# Nanobody substitutions against a toxin-antitoxin translational repressor

The target is the cytotoxic translational repressor of a toxin-antitoxin stability system from Cyanophyceae.

Target sequence: MSIEVRYMRSFLADLRNIEDSAFQYVHNFVFVEFVEKPQLHCLPKLRQIDREGIFYRFTIDNYLIGIELKGEIVKFIRIIPMPDV

Starting nanobody, numbered sequentially along the chain: EVQLLESGGGEVQPGGSLRLSCAASGFIISEAWMSWYRQAPGKQREWVSTILDDGRTKYAESVKGRFTISRDNAKNTLYLQMSSLRAEDTAVYYCAKLLDEGAVSPSGGSPFYWGQGTLVTVKP

Modelled complex:
Amino acid sequence: MSIEVRYMRSFLADLRNIEDSAFQYVHNFVFVEFVEKPQLHCLPKLRQIDREGIFYRFTIDNYLIGIELKGEIVKFIRIIPMPDV
Amino acid sequence: EVQLLESGGGEVQPGGSLRLSCAASGFIISEAWMSWYRQAPGKQREWVSTILDDGRTKYAESVKGRFTISRDNAKNTLYLQMSSLRAEDTAVYYCAKLLDEGAVSPSGGSPFYWGQGTLVTVKP
């Protein structure tokens, strides 16, 4: 199975505004590690967030990353700081 | 056609300095996210630094305070100023341009256009 990876401008906008240490983790995972082995089970704490099974979120460091999964395409949508507890 | 050509690599002593250059053609570097990556023998490519289209810079923790990414928009050229070099900095350094939103990497490849790389060797 071949997964194609895409990035929305909203994702890139969120990424430019996160702190440097988080940028390193997210950047390396999203643009290097996942692209080299694009398997959904490698997404940490992946959870469905819609009824139709199109939108998901996963977690890296203290950030939630929203994705759209449609067929063989994973589209990175947003990066959101995890809420305070 | 996007082309990236790195230069400036070489052999240097620990604590020394080098400046890498990446001449870009086929796009305007000030409108893109430009990055440096490096790959030591037998290792996976490692992110080093990024300069964003708005000019903000980001650095990997291992190089912060020692490396400076910059660009000369008039020459369409990206730079990496490296100082306080260590043996663990030995690697092939790659210049990279992130693909625009909606662009599809051929055959599921990296989301970057890559240069050919330039070798930096830090010798004891």
């Amino acid at each position: 199975m071949s997964i194609e990876v895409r990035y929305m401008r909203s994702f890139l906008a969120d990424l430019r505004n996160i702190e440097d240490s988080a940028f390193q983790y997210v950047h390396n995972f999203v643009f290097v590690e996942f692209v080299e082995k694009p398997q959904l089970h490698c997404l940490p704490k992946l959870r469905q967030i819609d009824r139709e099974g199109i939108f998901y979120r996963f977690t890296i460091d203290n950030y939630l990353i929203g994705i759209e999964l449609k067929g063989e395409i994973v589209k990175f949508i947003r990066i959101i700081p995890m809420p305070d507890v | 056609e996007v082309q990236l050509l790195e230069s400036g690599g070489g052999e240097v002593q620990p604590g020394g300095s080098l400046r890498l250059s990446c001449a870009a053609s086929g796009f305007i570097i000030s409108e893109a996210w430009m990055s440096w990556y490096r790959q030591a023998p037998g290792k996976q490519r490692e992110w080093v630094s990024t300069i964003l289209d708005d000019g903000r810079t980001k650095y990997a923790e291992s190089v912060k305070g020692r490396f400076t990414i910059s660009r000369d928009n008039a020459k369409n050229t990206l730079y990496l100023q490296m100082s306080s070099l260590r043996a663990e900095d030995t690697a092939v350094y790659y210049c990279a341009k992130l693909l625009d939103e909606g662009a599809v990497s051929p055959s599921g490849g990296s989301p970057f256009y890559w240069g050919q790389g330039t070798l930096v060797t830090v010798k004891p």

All structures and binding outcomes here are computed predictions rather than bench measurements.

## Round 1: D53T

If D53T is made, predicted binding is likely to be comparable to that of the starting design, which remains the parent. In CDR2, D53 forms a salt bridge with target R16, whereas threonine makes no steady contact. Binder D54 loses its bridge to R16 too, suggesting that these charge pairs add little net benefit.

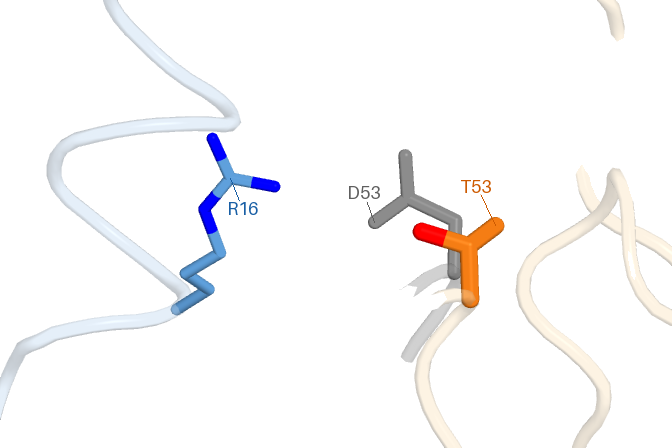
D53T beside target R16, with the old side chain in gray, the new one in orange and target residues in blue. These views use one predicted model apiece and draw its polar contacts as dashes; a bond that most other predictions lack is treated as absent in the text.

## Round 2: F112M

The predicted effect of F112M on target engagement is neutral, so F112 stays. Both side chains rest against target F31 from CDR3, although binder V104 loses contact with target E4 in the variant. A flexible hydrophobic group can apparently stand in for the ring.

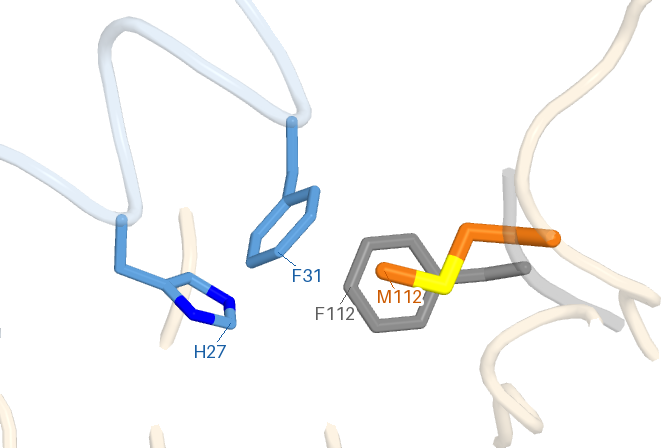
F112M with target H27 and F31.

## Round 3: T50Y/D53E

Honestly, the T50Y/D53E mutant looks like a step backward in the predictions, and it is dropped. In the parent's CDR2, T50 touches target F23 and D53 pairs with target R16. The variant cannot be placed reliably on the target. Tyrosine may be too bulky here, but neither substitution is tested alone.

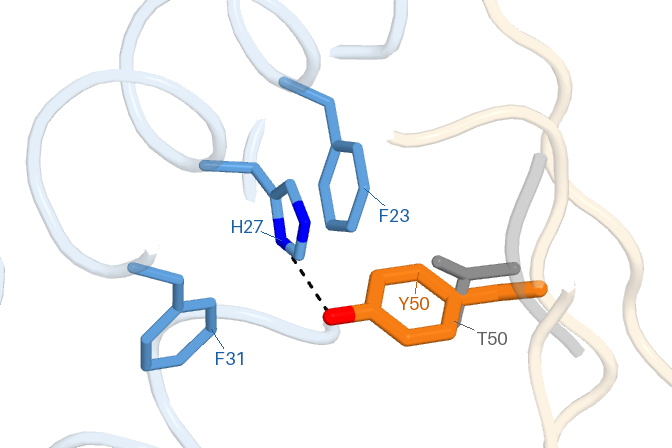
T50Y with target F23, H27 and F31.

## Round 4: P111Y

With P111Y, binding is expected to stay about level, and the parent is kept. In CDR3, proline touches target Y7, F31 and V35, while tyrosine retains only F31. Elsewhere, binder E101 loses its salt bridge to target R9 and binder W47 gains a backbone hydrogen bond to target N28, perhaps partly compensating.

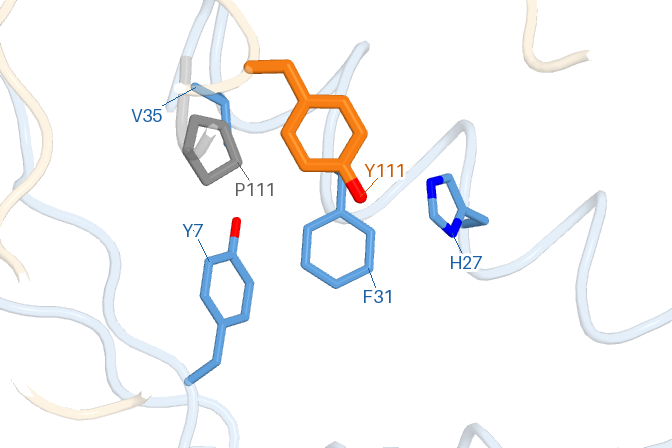
P111Y with target Y7, H27, F31 and V35.

## Round 5: T50V

T50V leaves modelled engagement comparable to the parent's and is not adopted. Valine is close to threonine in size and sits against the same target F23, so the hydroxyl seems dispensable. New contacts from binder W47 to target N28 and binder V104 to target R6 bring no clear advantage.

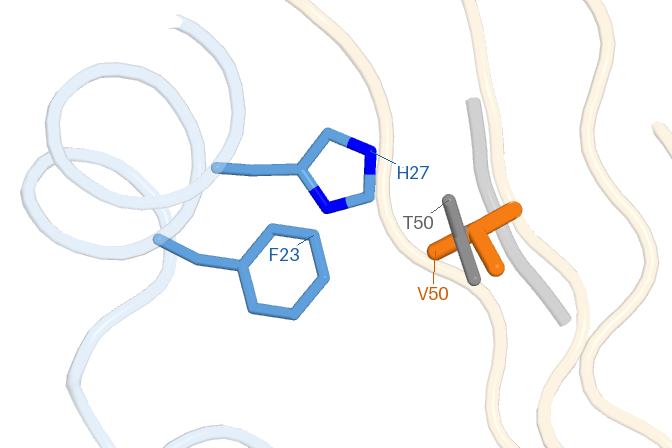
T50V with target F23 and H27.

## Round 6: G102V

The G102V mutant looks like a wash computationally, so glycine stays. With either residue, this CDR3 position only grazes target Y7, and the one loss is binder E101's contact with target M8. In this parent, the loop seems to have room for a branched side chain.

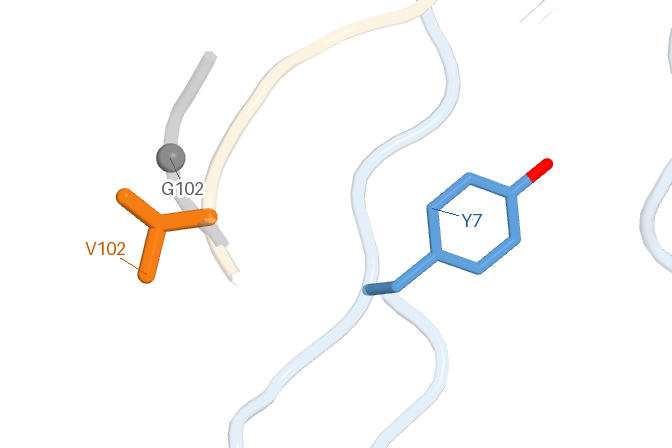
G102V with target Y7.

## Round 7: S105V

If S105V is made, binding is predicted to be far better, and the variant becomes the parent. Serine at this CDR3 position has no stable partner. Valine nestles against target V5 and Y7 and forms a backbone-to-backbone hydrogen bond with V5.

Both target residues lie in a strand, so a plausible reading is that valine, being hydrophobic and strand-favoring, helps CDR3 pair alongside it. Binder V104 and S107 also gain contacts with target R6 and S2, respectively. The costs are binder D54's bridge to target R16 and binder E101's contact with target M8.

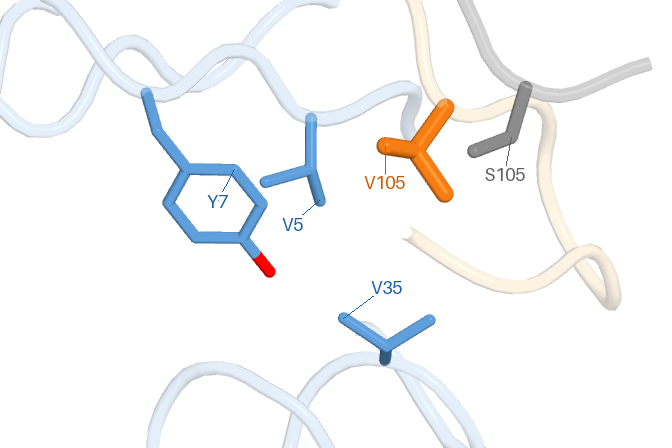
S105V with target V5, Y7 and V35.

## Round 8: G108I

G108I reduces predicted engagement relative to the new parent and is discarded. Neither residue makes a lasting target contact, but the neighboring binder S107 loses its hold on target S2. The effect may be indirect, with glycine permitting a CDR3 shape that isoleucine resists.

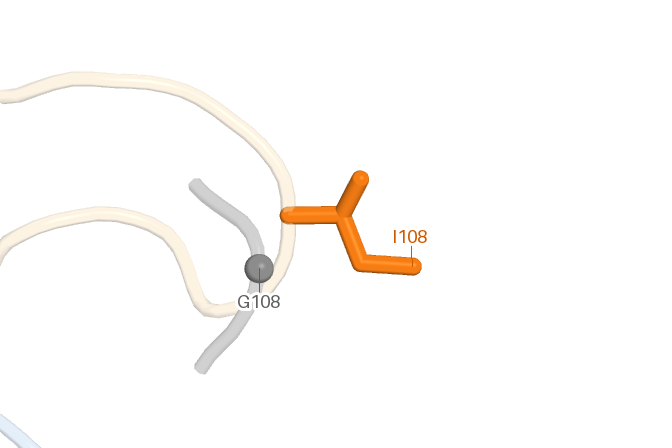
G108I, with no target residue near enough to draw.

## Round 9: Y59I

Honestly, Y59I looks like a wash in the model, and the parent stands. Tyrosine and isoleucine both just brush target Q24, so this CDR2 position appears peripheral. Binder D54 regains its salt bridge with target R16 without evident benefit.

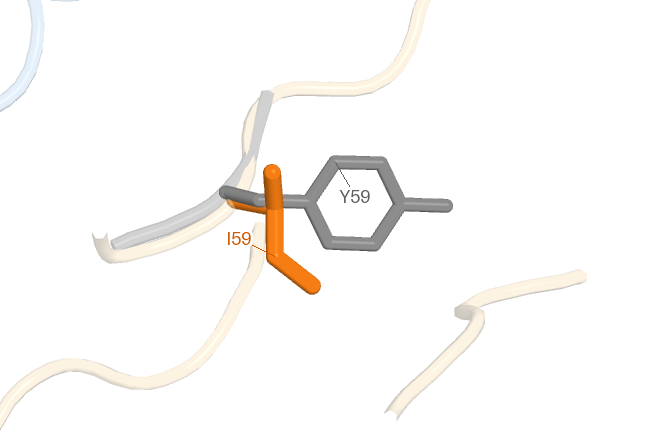
Y59I, with no target residue within drawing range.

## Round 10: G102P/S107T

With G102P/S107T, binding is expected to be poorer, so neither substitution is kept. In the current parent, G102 shares a backbone hydrogen bond with target Y7. Proline, which has no amide hydrogen and restricts the backbone, loses that bond.

Binder T107 still touches target S2 and adds a hydrogen bond to the backbone of target I3, while binder T50 gains contact with target F23. Proline is the likelier culprit, though the pairing leaves that unproven.

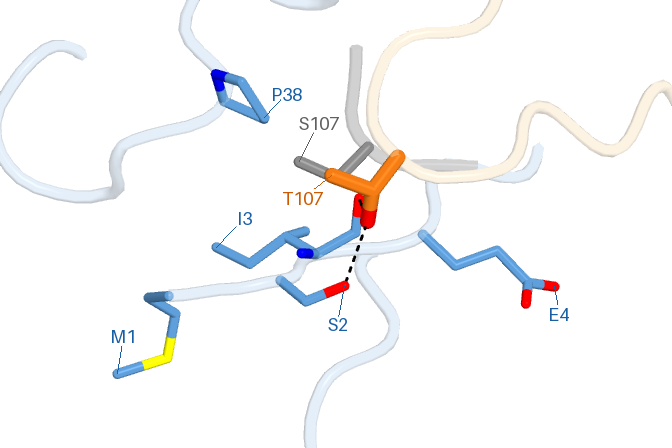
S107T with target S2, I3, E4 and P38.

## Round 11: G102V

On this parent, G102V sharply reduces predicted engagement and is rejected. Valine leans against target Y7 but gives up glycine's backbone hydrogen bond to it, and binder V105 no longer packs against target V5.

The same substitution is neutral in round 6, before S105V. The likely lesson is that once CDR3 lies close along the target strand, a bulkier residue at position 102 disturbs the pairing.

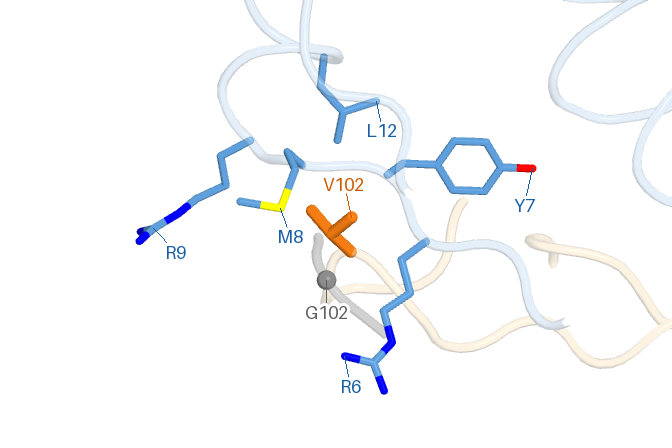
G102V with target R6, Y7, M8, R9 and L12.

## Round 12: L52T

The L52T mutant looks like an improvement in the predictions and takes over as parent. Threonine, like leucine, lies against target R16. Around it in CDR2, T50 picks up target F23, D54 bridges to R16, and R56 no longer holds its positive charge close to that arginine. The smaller, polar side chain may let the loop settle more comfortably around R16.

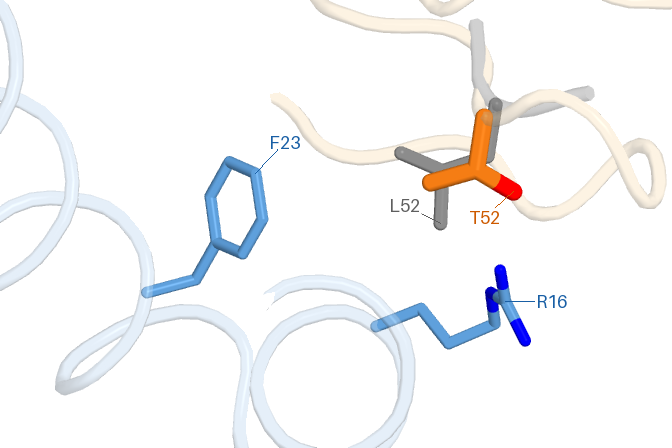
L52T with target R16 and F23.

## Round 13: L98F

If L98F is made, computed binding is likely to be poorer, so leucine stays in CDR3. Phenylalanine keeps the contacts with target L12 and F31 and adds Y7. Binder S107, G108 and F112 also gain contacts with target P38, V35 and H27, respectively.

However, binder V105 loses its packing against target V5, as does binder P111 against target V35. The larger ring may shift the loop, trading valuable contacts for less useful ones.

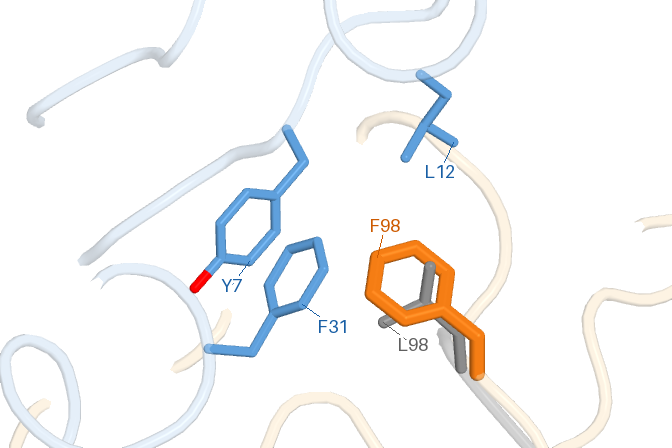
L98F with target Y7, L12 and F31.

## Round 14: T52D/E101D

T52D/E101D greatly reduces modelled engagement and is not carried forward. Binder D52 adds a salt bridge to target R16, but binder R56 loses its hydrogen bond to that residue's backbone. In CDR3, the shorter D101 still touches target R9 without forming glutamate's salt bridge. A third acid beside binder D53 and D54 might strain CDR2, though the two substitutions' effects cannot be separated.

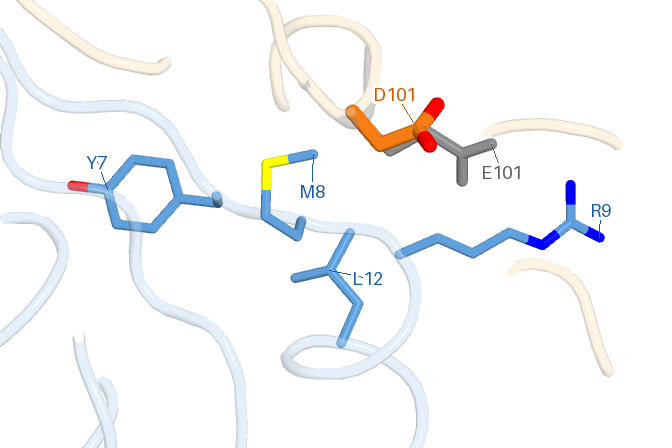
E101D with target Y7, M8, R9 and L12.

## Round 15: K58R/E101P

Honestly, K58R/E101P looks like an improvement in predicted binding, and it becomes the parent. In CDR2, R58 preserves lysine's interactions with the target: hydrogen bonds to the R16 and I18 backbones, a salt bridge with D20 and packing against F23.

Binder P101 gives up the salt bridge to target R9 but rests against both R9 and L12. Binder T50 and R56 lose packing against target F23 and R16, respectively. Proline may stiffen CDR3 usefully, or arginine may offer better hydrogen-bond geometry, so the credit belongs to the pair.

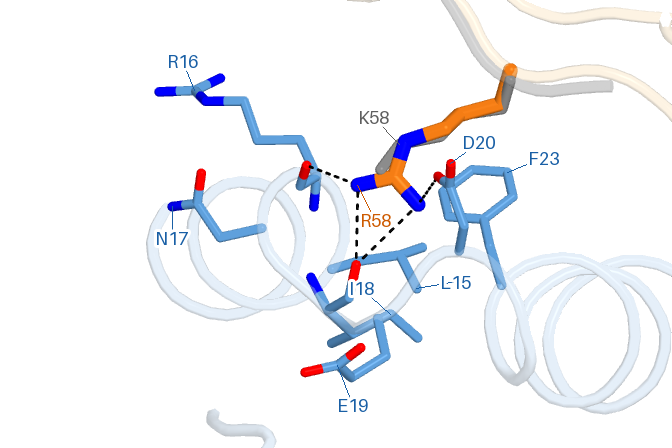
K58R with target R16, I18, D20 and F23.

## Round 16: P111E

With P111E, binding is predicted to be far poorer, and proline stays. The parent's P111 sits against target Y7, F31 and V35, while the variant yields no trustworthy bound arrangement. Since tyrosine is tolerated on an earlier parent, the trouble is probably a charge in a hydrophobic patch more than the loss of proline itself.

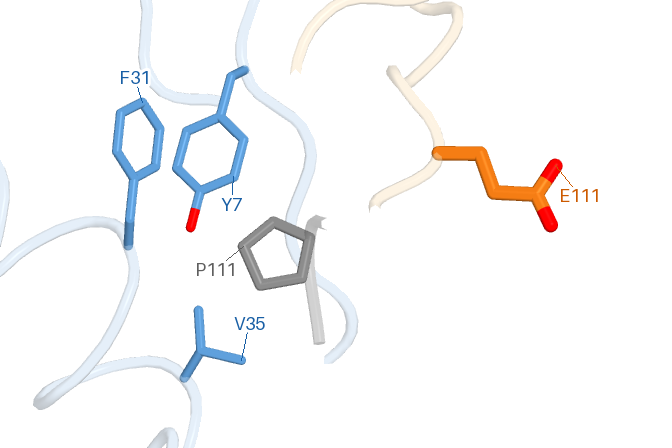
P111E overlaid on the parent's pose, with target Y7, F31 and V35.

## Round 17: D54Y/S107R

D54Y/S107R leaves predicted engagement about the same, so the parent is retained. Binder Y54 still lies against target R16 but cannot form aspartate's salt bridge. Binder S107 only skims target S2, whereas R107 reaches target E72 to form a bridge. Binder R56 swaps a hydrogen bond to target N17 for a bridge to target D20. These polar exchanges seem to cancel out.

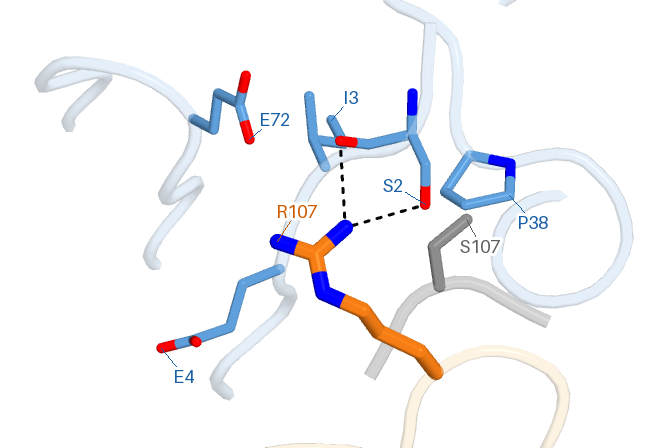
S107R with target S2, E4, P38 and E72.

## What this target wants from a binder

The best design overall carries L52T/K58R/E101P/S105V and is predicted to bind far better than the start.

Final sequence: EVQLLESGGGEVQPGGSLRLSCAASGFIISEAWMSWYRQAPGKQREWVSTITDDGRTRYAESVKGRFTISRDNAKNTLYLQMSSLRAEDTAVYYCAKLLDPGAVVPSGGSPFYWGQGTLVTVKP

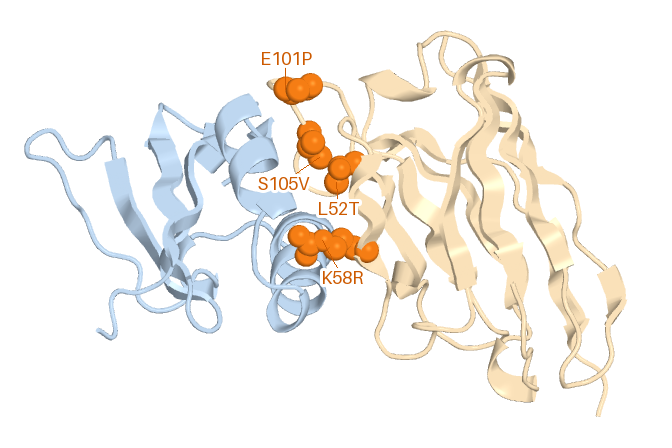
The final complex, with the target in pale blue, the binder in pale orange and the substituted side chains as orange spheres.

Along the target's strand, the predictions favor backbone pairing by CDR3. That means valine at binder position 105, facing target V5 and Y7, together with glycine at 102, bonded to Y7.

Against the target's helices, they favor hydrophobic side chains that fit. Binder L98, P111 and F112 gather around target F31, with methionine tolerated at 112. Binder W33 and W47 cover target F23 and its neighbors, although neither is varied here.

Around target R16 and D20, they favor a polar CDR2, with a small, neutral threonine at 52. Arginine at binder 58 is favored in combination with proline at 101 in CDR3. The salt bridges from binder D53 and D54 appear negotiable.

On the binder, the predictions argue against an acid at 111, extra bulk at 98 or 108, and replacing G102 once V105 is present. T50Y/D53E and T52D/E101D are disfavored as pairs. Extra contacts alone are a poor guide, and a substitution tolerated on one parent needs rechecking on the next.